# Substitutions in a nanobody against a four-helix bundle protein

The nanobody covers a helical surface on a four-helix bundle protein from Myxococcota. Two stretches of the target chain form this surface, which mixes nonpolar side chains with polar and charged ones.

Target sequence: MFGFRKLDVYKCAVQALPLAYGLADRADSEMKRQLKRAVLSISLNVAEGTGRRGDDQRQFYRIARGSALECAAVLDAIVALGDVEQEETSALEELLMRIVAMLTKMSAG

Starting nanobody: DVQLQASGGGSVQAGGSLRLSCVASQNLNDFHELGWYRQVPGSQRERVALIIGDLISIAGSVEGRFTISRDNAKNSIYLQMNNLKPEDSAVYYCRAQTKYLYWGQGTQVTVSS

Predicted complex (target, then binder):
Amino acid sequence: MFGFRKLDVYKCAVQALPLAYGLADRADSEMKRQLKRAVLSISLNVAEGTGRRGDDQRQFYRIARGSALECAAVLDAIVALGDVEQEETSALEELLMRIVAMLTKMSAG
Amino acid sequence: DVQLQASGGGSVQAGGSLRLSCVASQNLNDFHELGWYRQVPGSQRERVALIIGDLISIAGSVEGRFTISRDNAKNSIYLQMNNLKPEDSAVYYCRAQTKYLYWGQGTQVTVSS
Repeated sequence: MFGFRKLDVYKCAVQALPLAYGLADRADSEMKRQLKRAVLSISLNVAEGTGRRGDDQRQFYRIARGSALECAAVLDAIVALGDVEQEETSALEELLMRIVAMLTKMSAG
Repeated sequence: DVQLQASGGGSVQAGGSLRLSCVASQNLNDFHELGWYRQVPGSQRERVALIIGDLISIAGSVEGRFTISRDNAKNSIYLQMNNLKPEDSAVYYCRAQTKYLYWGQGTQVTVSS
């Protein structure tokens, strides 16, 4: 088993995918592309980080954290544009907040 | 056309237990998120417990007292509520999400001091 599969942050990032893709399909084509790119980037950069060491590893975790923040920002845009209701984003936002918290700790130093 | 039917609410004294049930009109594997929210009059609905894929999320206020579970054969999710407190009194709603969000009708839980 790949070691990154044991990480809680990776599990959260993978579970964020179906929630994000479902909401993205209700948005215009640009918001859809932005949300799908950002949410996939979280799990990919976490996995990449586990193959790195030291400051290089922490930098990939910072990139993953940035992607999680980007997802939250795109969700705000999709809600502001009227494509989904705020309460429809709540489960995805819960996962994103957990991801950001974990990656903040993992990228410290 | 997803329908969710919640049941199991009632009145109980503090320290008691209740088990809520929610039956979905279709296979639970069709949903990306399943869970329970609650609402006190005048407040927004708040998360109680969610199943998101293989992950479980429990609100801190009920951690250690409430447990969420599912039975795929019965298309049902459950909320086991132990050591109930007056603060747990609320209308409890089950919800499920595909790309759209679905709510059940609420079931009242009343906890007497």

On the target, one stretch runs from Lys11 to Arg26 and the other from Glu87 to Arg98. Numbering is sequential along each chain and follows no antibody scheme. All structures and binding effects here come from computation rather than experiment.

## Leu50Thr

The Leu50Thr mutant is a much better predicted binder than the starting design. In CDR2, Leu50 rests against target Ala91, whereas the smaller threonine has no steady partner. Binder Ile52 gains contact with target Leu19, and framework Tyr37 loses its hydrogen bond to target Ser90. Removing bulk may let the nanobody settle more favorably against the helices. Thr50 is carried forward.

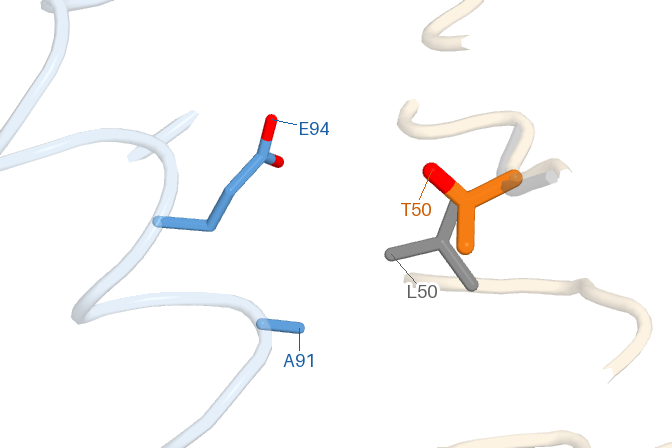
Leu50Thr is shown with the old side chain in gray, the new one in orange, and target Ala91 and Glu94 in blue. These views use one predicted model apiece and draw its polar contacts as dashes; a bond that most other predictions lack is treated as absent in the text.

## His32Phe + Leu101Arg

With His32Phe + Leu101Arg, the nanobody is a much poorer predicted binder than the best design so far. Beforehand, His32 in CDR1 touches target Pro18 and Leu19, and Leu101 in CDR3 lies against target Glu87 and Glu88. Arginine might seem suited to those glutamates, but the mutant cannot be placed reliably, leaving the cause unclear.

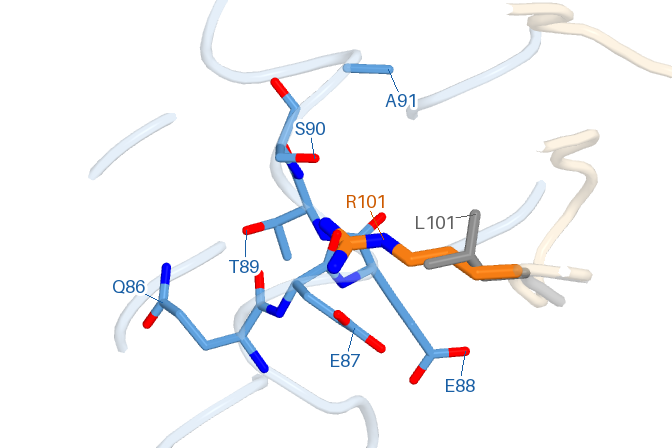
Leu101Arg is overlaid on the earlier design's pose, near target Glu87 and Glu88.

## Ile52Phe + Arg95Lys

Ile52Phe + Arg95Lys gives a far poorer predicted binder. Phenylalanine keeps the contacts of Ile52 with target Leu19 and Leu95 and adds Gln15, Ala91 and Glu94. In CDR3, Lys95 preserves the hydrogen bond to target Ser90, while binder Thr50 gains one to target Glu94. These contacts do not explain the decline, although the larger ring may crowd the interface.

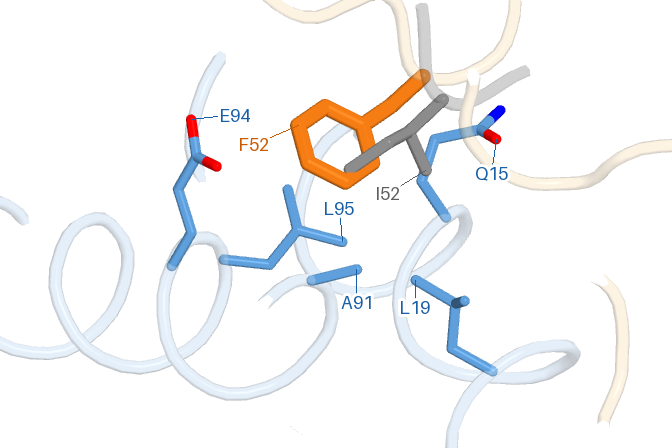
Ile52Phe appears with target Gln15, Leu19, Ala91, Glu94 and Leu95.

## Gln97Arg + Tyr100Gln

The CDR3 mutant Gln97Arg + Tyr100Gln is a much poorer predicted binder. In the best design so far, Gln97 hydrogen-bonds to the backbone of target Glu88, and Tyr100 lies against target Arg26. The mutant has no dependable modelled position. Disturbing that bond or removing the aromatic ring could each be responsible.

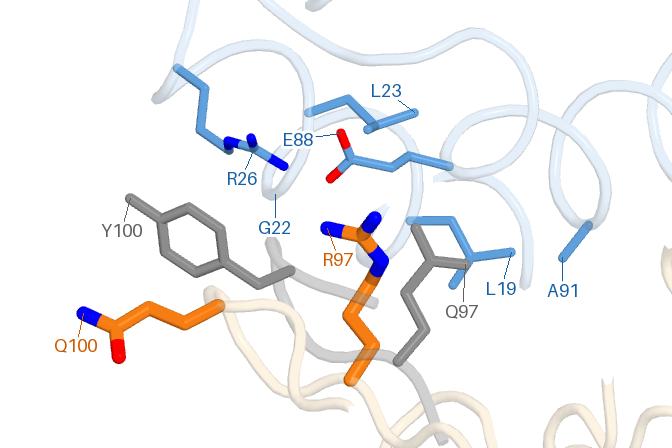
Gln97Arg + Tyr100Gln is shown with target Leu19, Arg26 and Glu88.

## His32Tyr + Ser57Met

His32Tyr + Ser57Met makes a better predicted binder. Tyr32 covers target Pro18 and Leu19, as histidine does. In CDR2, the hydrogen bond from Ser57 to target Glu94 gives way to methionine packing against target Glu94, Leu95 and Arg98. A flexible nonpolar chain plausibly suits the leucine and the carbon stems of its charged neighbors, though neither substitution can be credited alone. Both are kept.

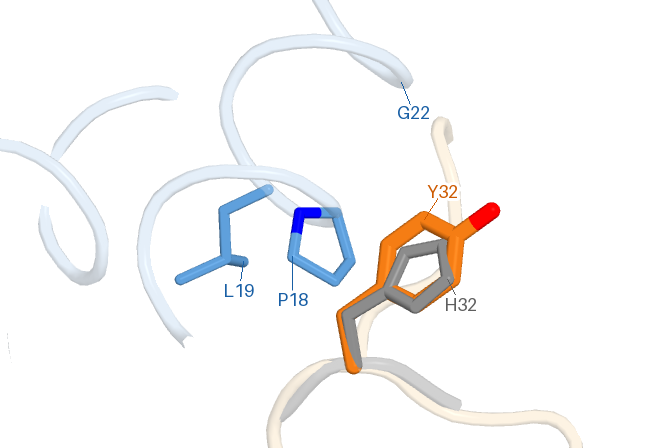
His32Tyr sits beside target Pro18, Leu19 and Gly22.

## Lys99Arg + Leu101Tyr

Combining Lys99Arg + Leu101Tyr yields a much poorer predicted binder. Lys99 in CDR3 lies against target Gly22 and Arg26 and makes a backbone hydrogen bond to the latter, while Leu101 meets target Glu87 and Glu88. Both replacements are larger and may fit badly, but the mutant's placement is too uncertain to tell.

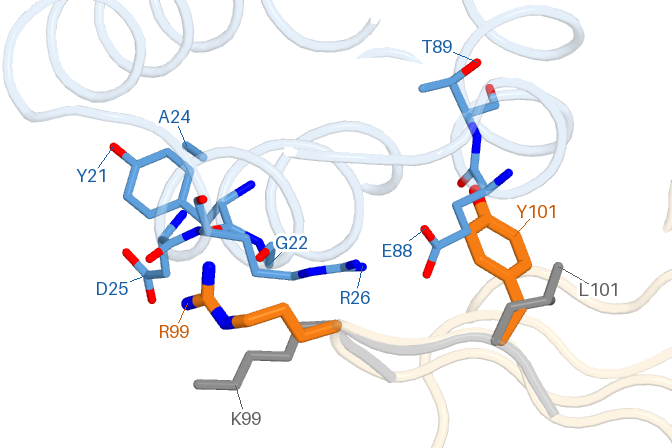
Lys99Arg + Leu101Tyr is superimposed on the earlier design's pose, with target Gly22, Arg26 and Glu88.

## Ile52Gln + Arg95Thr

The Ile52Gln + Arg95Thr mutant is a far poorer predicted binder, and no trustworthy complex emerges. Glutamine puts a polar amide where Ile52 meets target Leu19 and Leu95. Threonine is probably too short to reach target Ser90 as binder Arg95 does. Either could be costly.

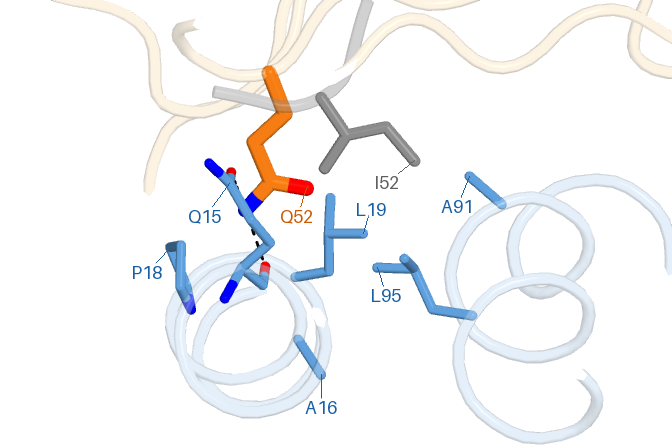
Ile52Gln is drawn with target Gln15, Leu19, Ala91 and Leu95.

## Ile52Thr + Lys99Ala

Ile52Thr + Lys99Ala produces a much poorer predicted binder. Both side chains shrink, offering less surface to target Leu19 and Leu95 at one site and Gly22 and Arg26 at the other. Lost packing is a reasonable inference, although the new contacts cannot be assigned.

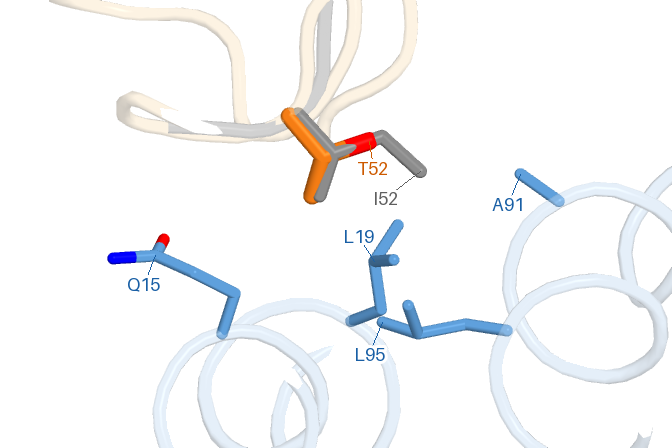
Ile52Thr is laid onto the earlier design's pose, near target Leu19 and Leu95.

## Lys99Leu

On its own, Lys99Leu makes the nanobody a much poorer predicted binder, with no well-defined position on the target. A branched leucine may be unable to lie along target Gly22 and Arg26 as lysine does. The lost positive charge may also matter, since target Asp25 is nearby.

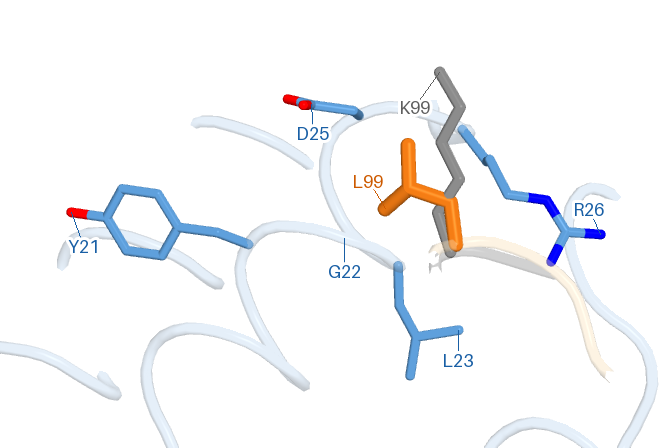
Lys99Leu is overlaid on the earlier design's pose, beside target Gly22, Asp25 and Arg26.

## Tyr32Asn + Leu101Asn

With Tyr32Asn + Leu101Asn, the design is a far poorer predicted binder. Small amides replace the ring over target Pro18 and Leu19 and the leucine against target Glu87 and Glu88. This probably removes useful nonpolar surface, but no reliable arrangement is available to confirm it.

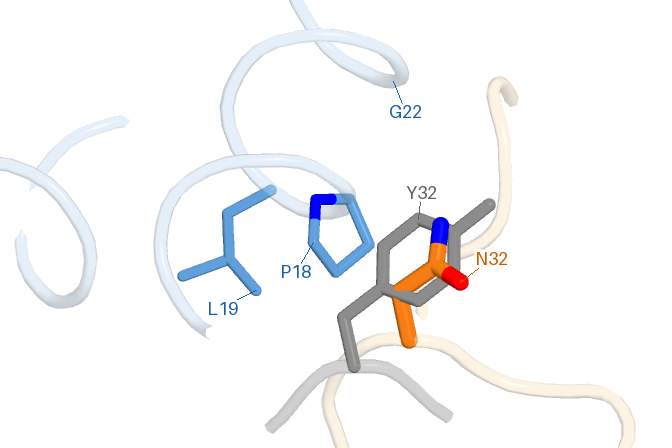
Tyr32Asn appears with target Pro18, Leu19 and Gly22.

## Leu101Ile

Leu101Ile is a much poorer predicted binder than the best design so far. Both isomers contact target Glu87 and Glu88, so their partners do not explain the difference. Isoleucine branches closer to the backbone, which may alter the local fit or the shape of CDR3. Matching size and hydrophobicity does not make two side chains interchangeable.

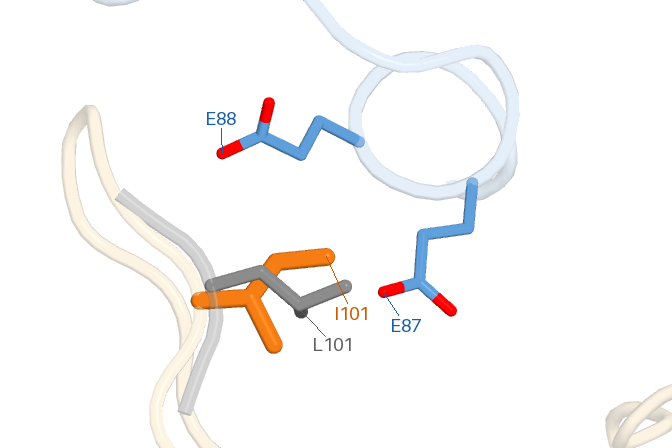
Leu101Ile is shown beside target Glu87 and Glu88.

## Ile52Gly + Tyr100Glu

Ile52Gly + Tyr100Glu gives a much poorer predicted binder whose placement is unresolved. Glycine removes the side chain that spans target Leu19 and Leu95 and may loosen CDR2. Glutamate could in principle pair with target Arg26, but it gives up the tyrosine ring that rests there.

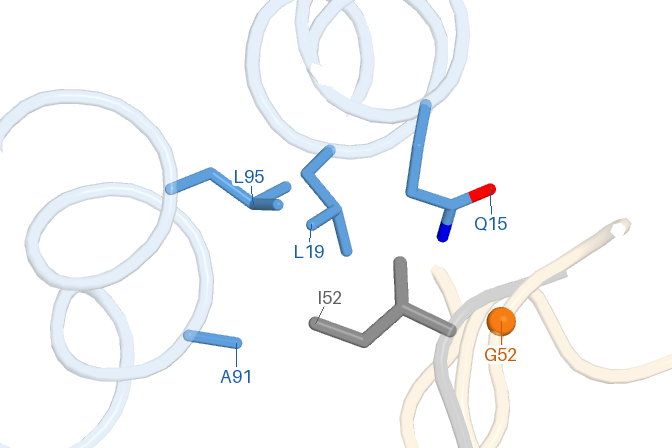
Ile52Gly is drawn among target Gln15, Leu19, Ala91 and Leu95.

## Ile56Thr

The Ile56Thr mutant is about as good a predicted binder as the best design so far. Either residue at this CDR2 position only grazes target Arg98, which may explain why the added polarity matters little. Ile56 stays.

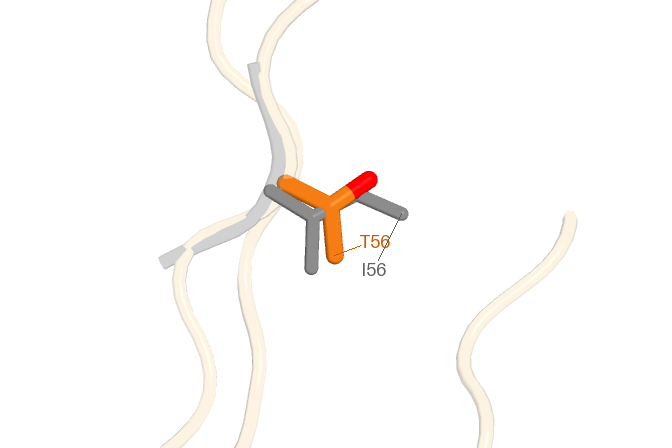
Ile56Thr is shown with no target residue close enough to draw.

## Asp54Thr + Leu55Val

Together, Asp54Thr + Leu55Val in CDR2 make a better predicted binder. Thr54, like aspartate, only brushes target Gln15. Val55 retains leucine's contacts with target Lys11, Cys12 and Gln15, and binder Ile52 now reaches Gln15 too. The shorter valine, the loss of negative charge, or both may help the loop settle against the helix. Both substitutions are carried forward.

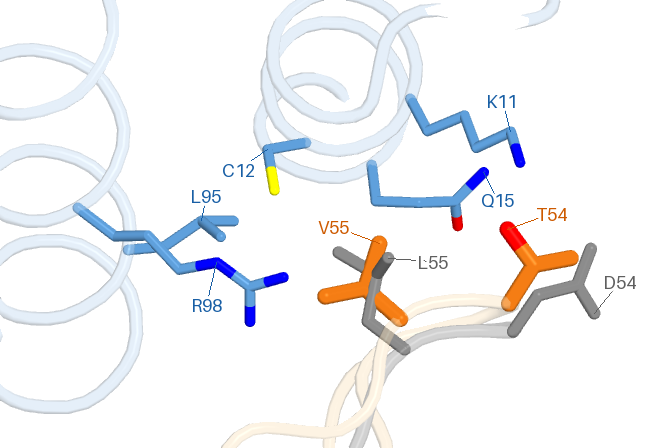
Asp54Thr + Leu55Val appears with target Lys11, Cys12, Gln15, Leu95 and Arg98.

## Gly53Leu + Lys99Tyr

Gly53Leu + Lys99Tyr is a far poorer predicted binder, without a convincing modelled complex. Binder Gly53 makes only slight contact with target Gln15, but a side chain there could strain CDR2. Tyrosine replaces the lysine against target Gly22 and Arg26, at a position that Lys99Leu already shows to be sensitive.

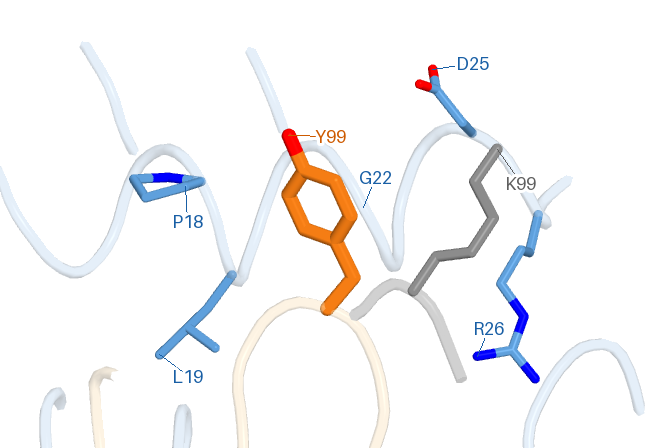
Lys99Tyr is shown near target Gly22, Asp25 and Arg26.

## Val55Thr + Leu101Ile

Introducing Val55Thr + Leu101Ile leaves a much poorer predicted binder. Valine's packing against target Lys11, Cys12 and Gln15 dwindles to glancing contacts between the more polar threonine and target Cys12, Gln15 and Arg98. Ile101 still meets target Glu87 and Glu88, but binder Arg95 loses its hydrogen bond to target Ser90. Because Leu101Ile is harmful alone, threonine's share is uncertain.

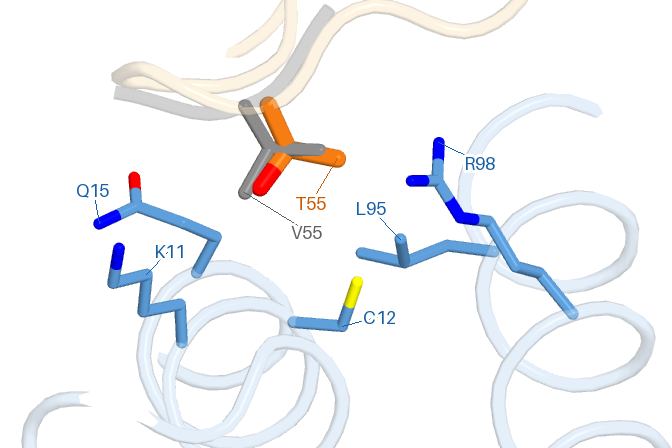
Val55Thr is drawn with target Lys11, Cys12, Gln15 and Arg98.

## Glu33Pro + Gln97Arg

The Glu33Pro + Gln97Arg mutant is a much poorer predicted binder. Before the change, Glu33 in CDR1 rests on target Ala91, and Gln97 touches target Leu19 while bonding to the backbone of target Glu88. Proline may distort CDR1, or arginine may be too long for its site. The mutant cannot be positioned well enough to decide.

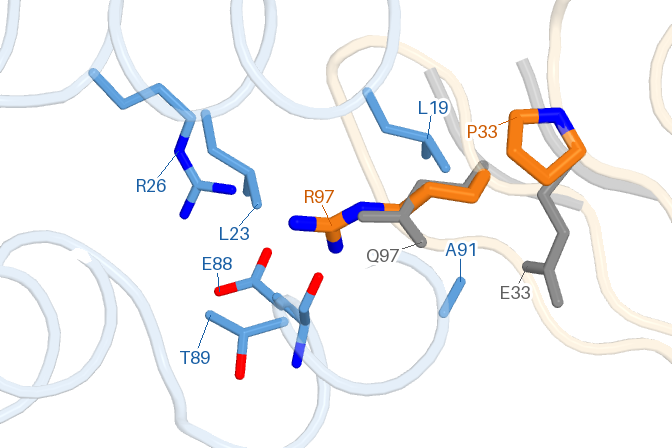
Glu33Pro + Gln97Arg is superimposed on the earlier design's pose, with target Leu19, Glu88 and Ala91.

## Val55Leu + Ile56Thr

Val55Leu + Ile56Thr gives a poorer predicted binder. Leucine keeps valine's contacts with target Lys11, Cys12 and Gln15, but binder Ile52 loses Gln15. In the best design so far, Ile56 makes a backbone hydrogen bond to target Arg98, which Thr56 scarcely reaches. The earlier neutrality of Ile56Thr points toward position 55, although threonine may cost more now that this bond is present.

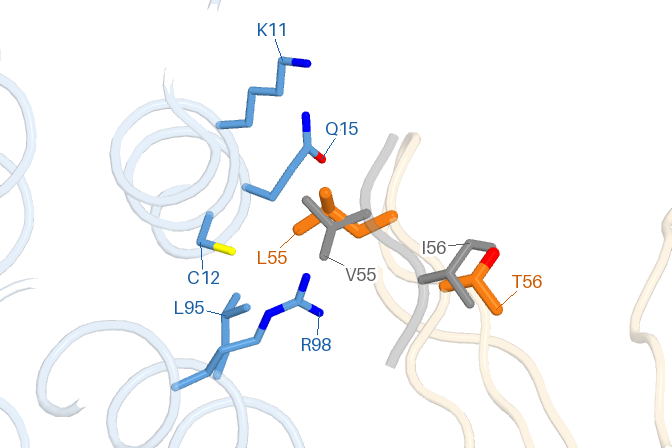
Val55Leu + Ile56Thr appears with target Lys11, Cys12, Gln15 and Arg98.

## The final design and what the target favors

The best design overall carries His32Tyr + Leu50Thr + Asp54Thr + Leu55Val + Ser57Met. It is a much better predicted binder than the starting nanobody, and its interface is modelled with confidence.

Final nanobody: DVQLQASGGGSVQAGGSLRLSCVASQNLNDFYELGWYRQVPGSQRERVATIIGTVIMIAGSVEGRFTISRDNAKNSIYLQMNNLKPEDSAVYYCRAQTKYLYWGQGTQVTVSS

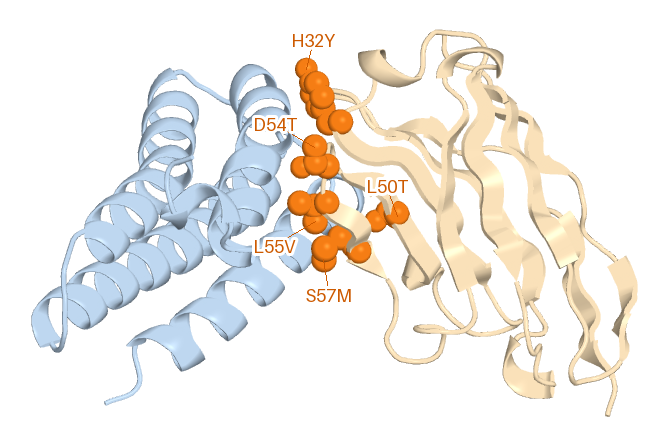
The final complex shows the target in pale blue and the binder in pale orange, with side chains that differ from the start as orange spheres.

In the binder's CDR2, the predictions favor moderately sized nonpolar side chains: Ile52 on target Gln15, Leu19 and Leu95, Val55 on target Lys11, Cys12 and Gln15, and Met57 on target Glu94, Leu95 and Arg98. They also favor the small threonine at binder position 50, the only gain traced to a single substitution. In CDR1, the ring of Tyr32 covers target Pro18 and Leu19, and Glu33 meets target Ala91. Framework Arg47, never varied, forms a salt bridge with target Glu94.

In CDR3, the predictions favor the original residues: Arg95 and Gln97 for hydrogen bonds to target Ser90 and Glu88, a long Lys99 and aromatic Tyr100 against target Arg26, and Leu101 against target Glu87 and Glu88. They argue most directly against leucine at binder position 99 and isoleucine at 101. They also discourage aromatic, polar or absent side chains at 52 and arginine at 97, though that evidence comes only from paired substitutions.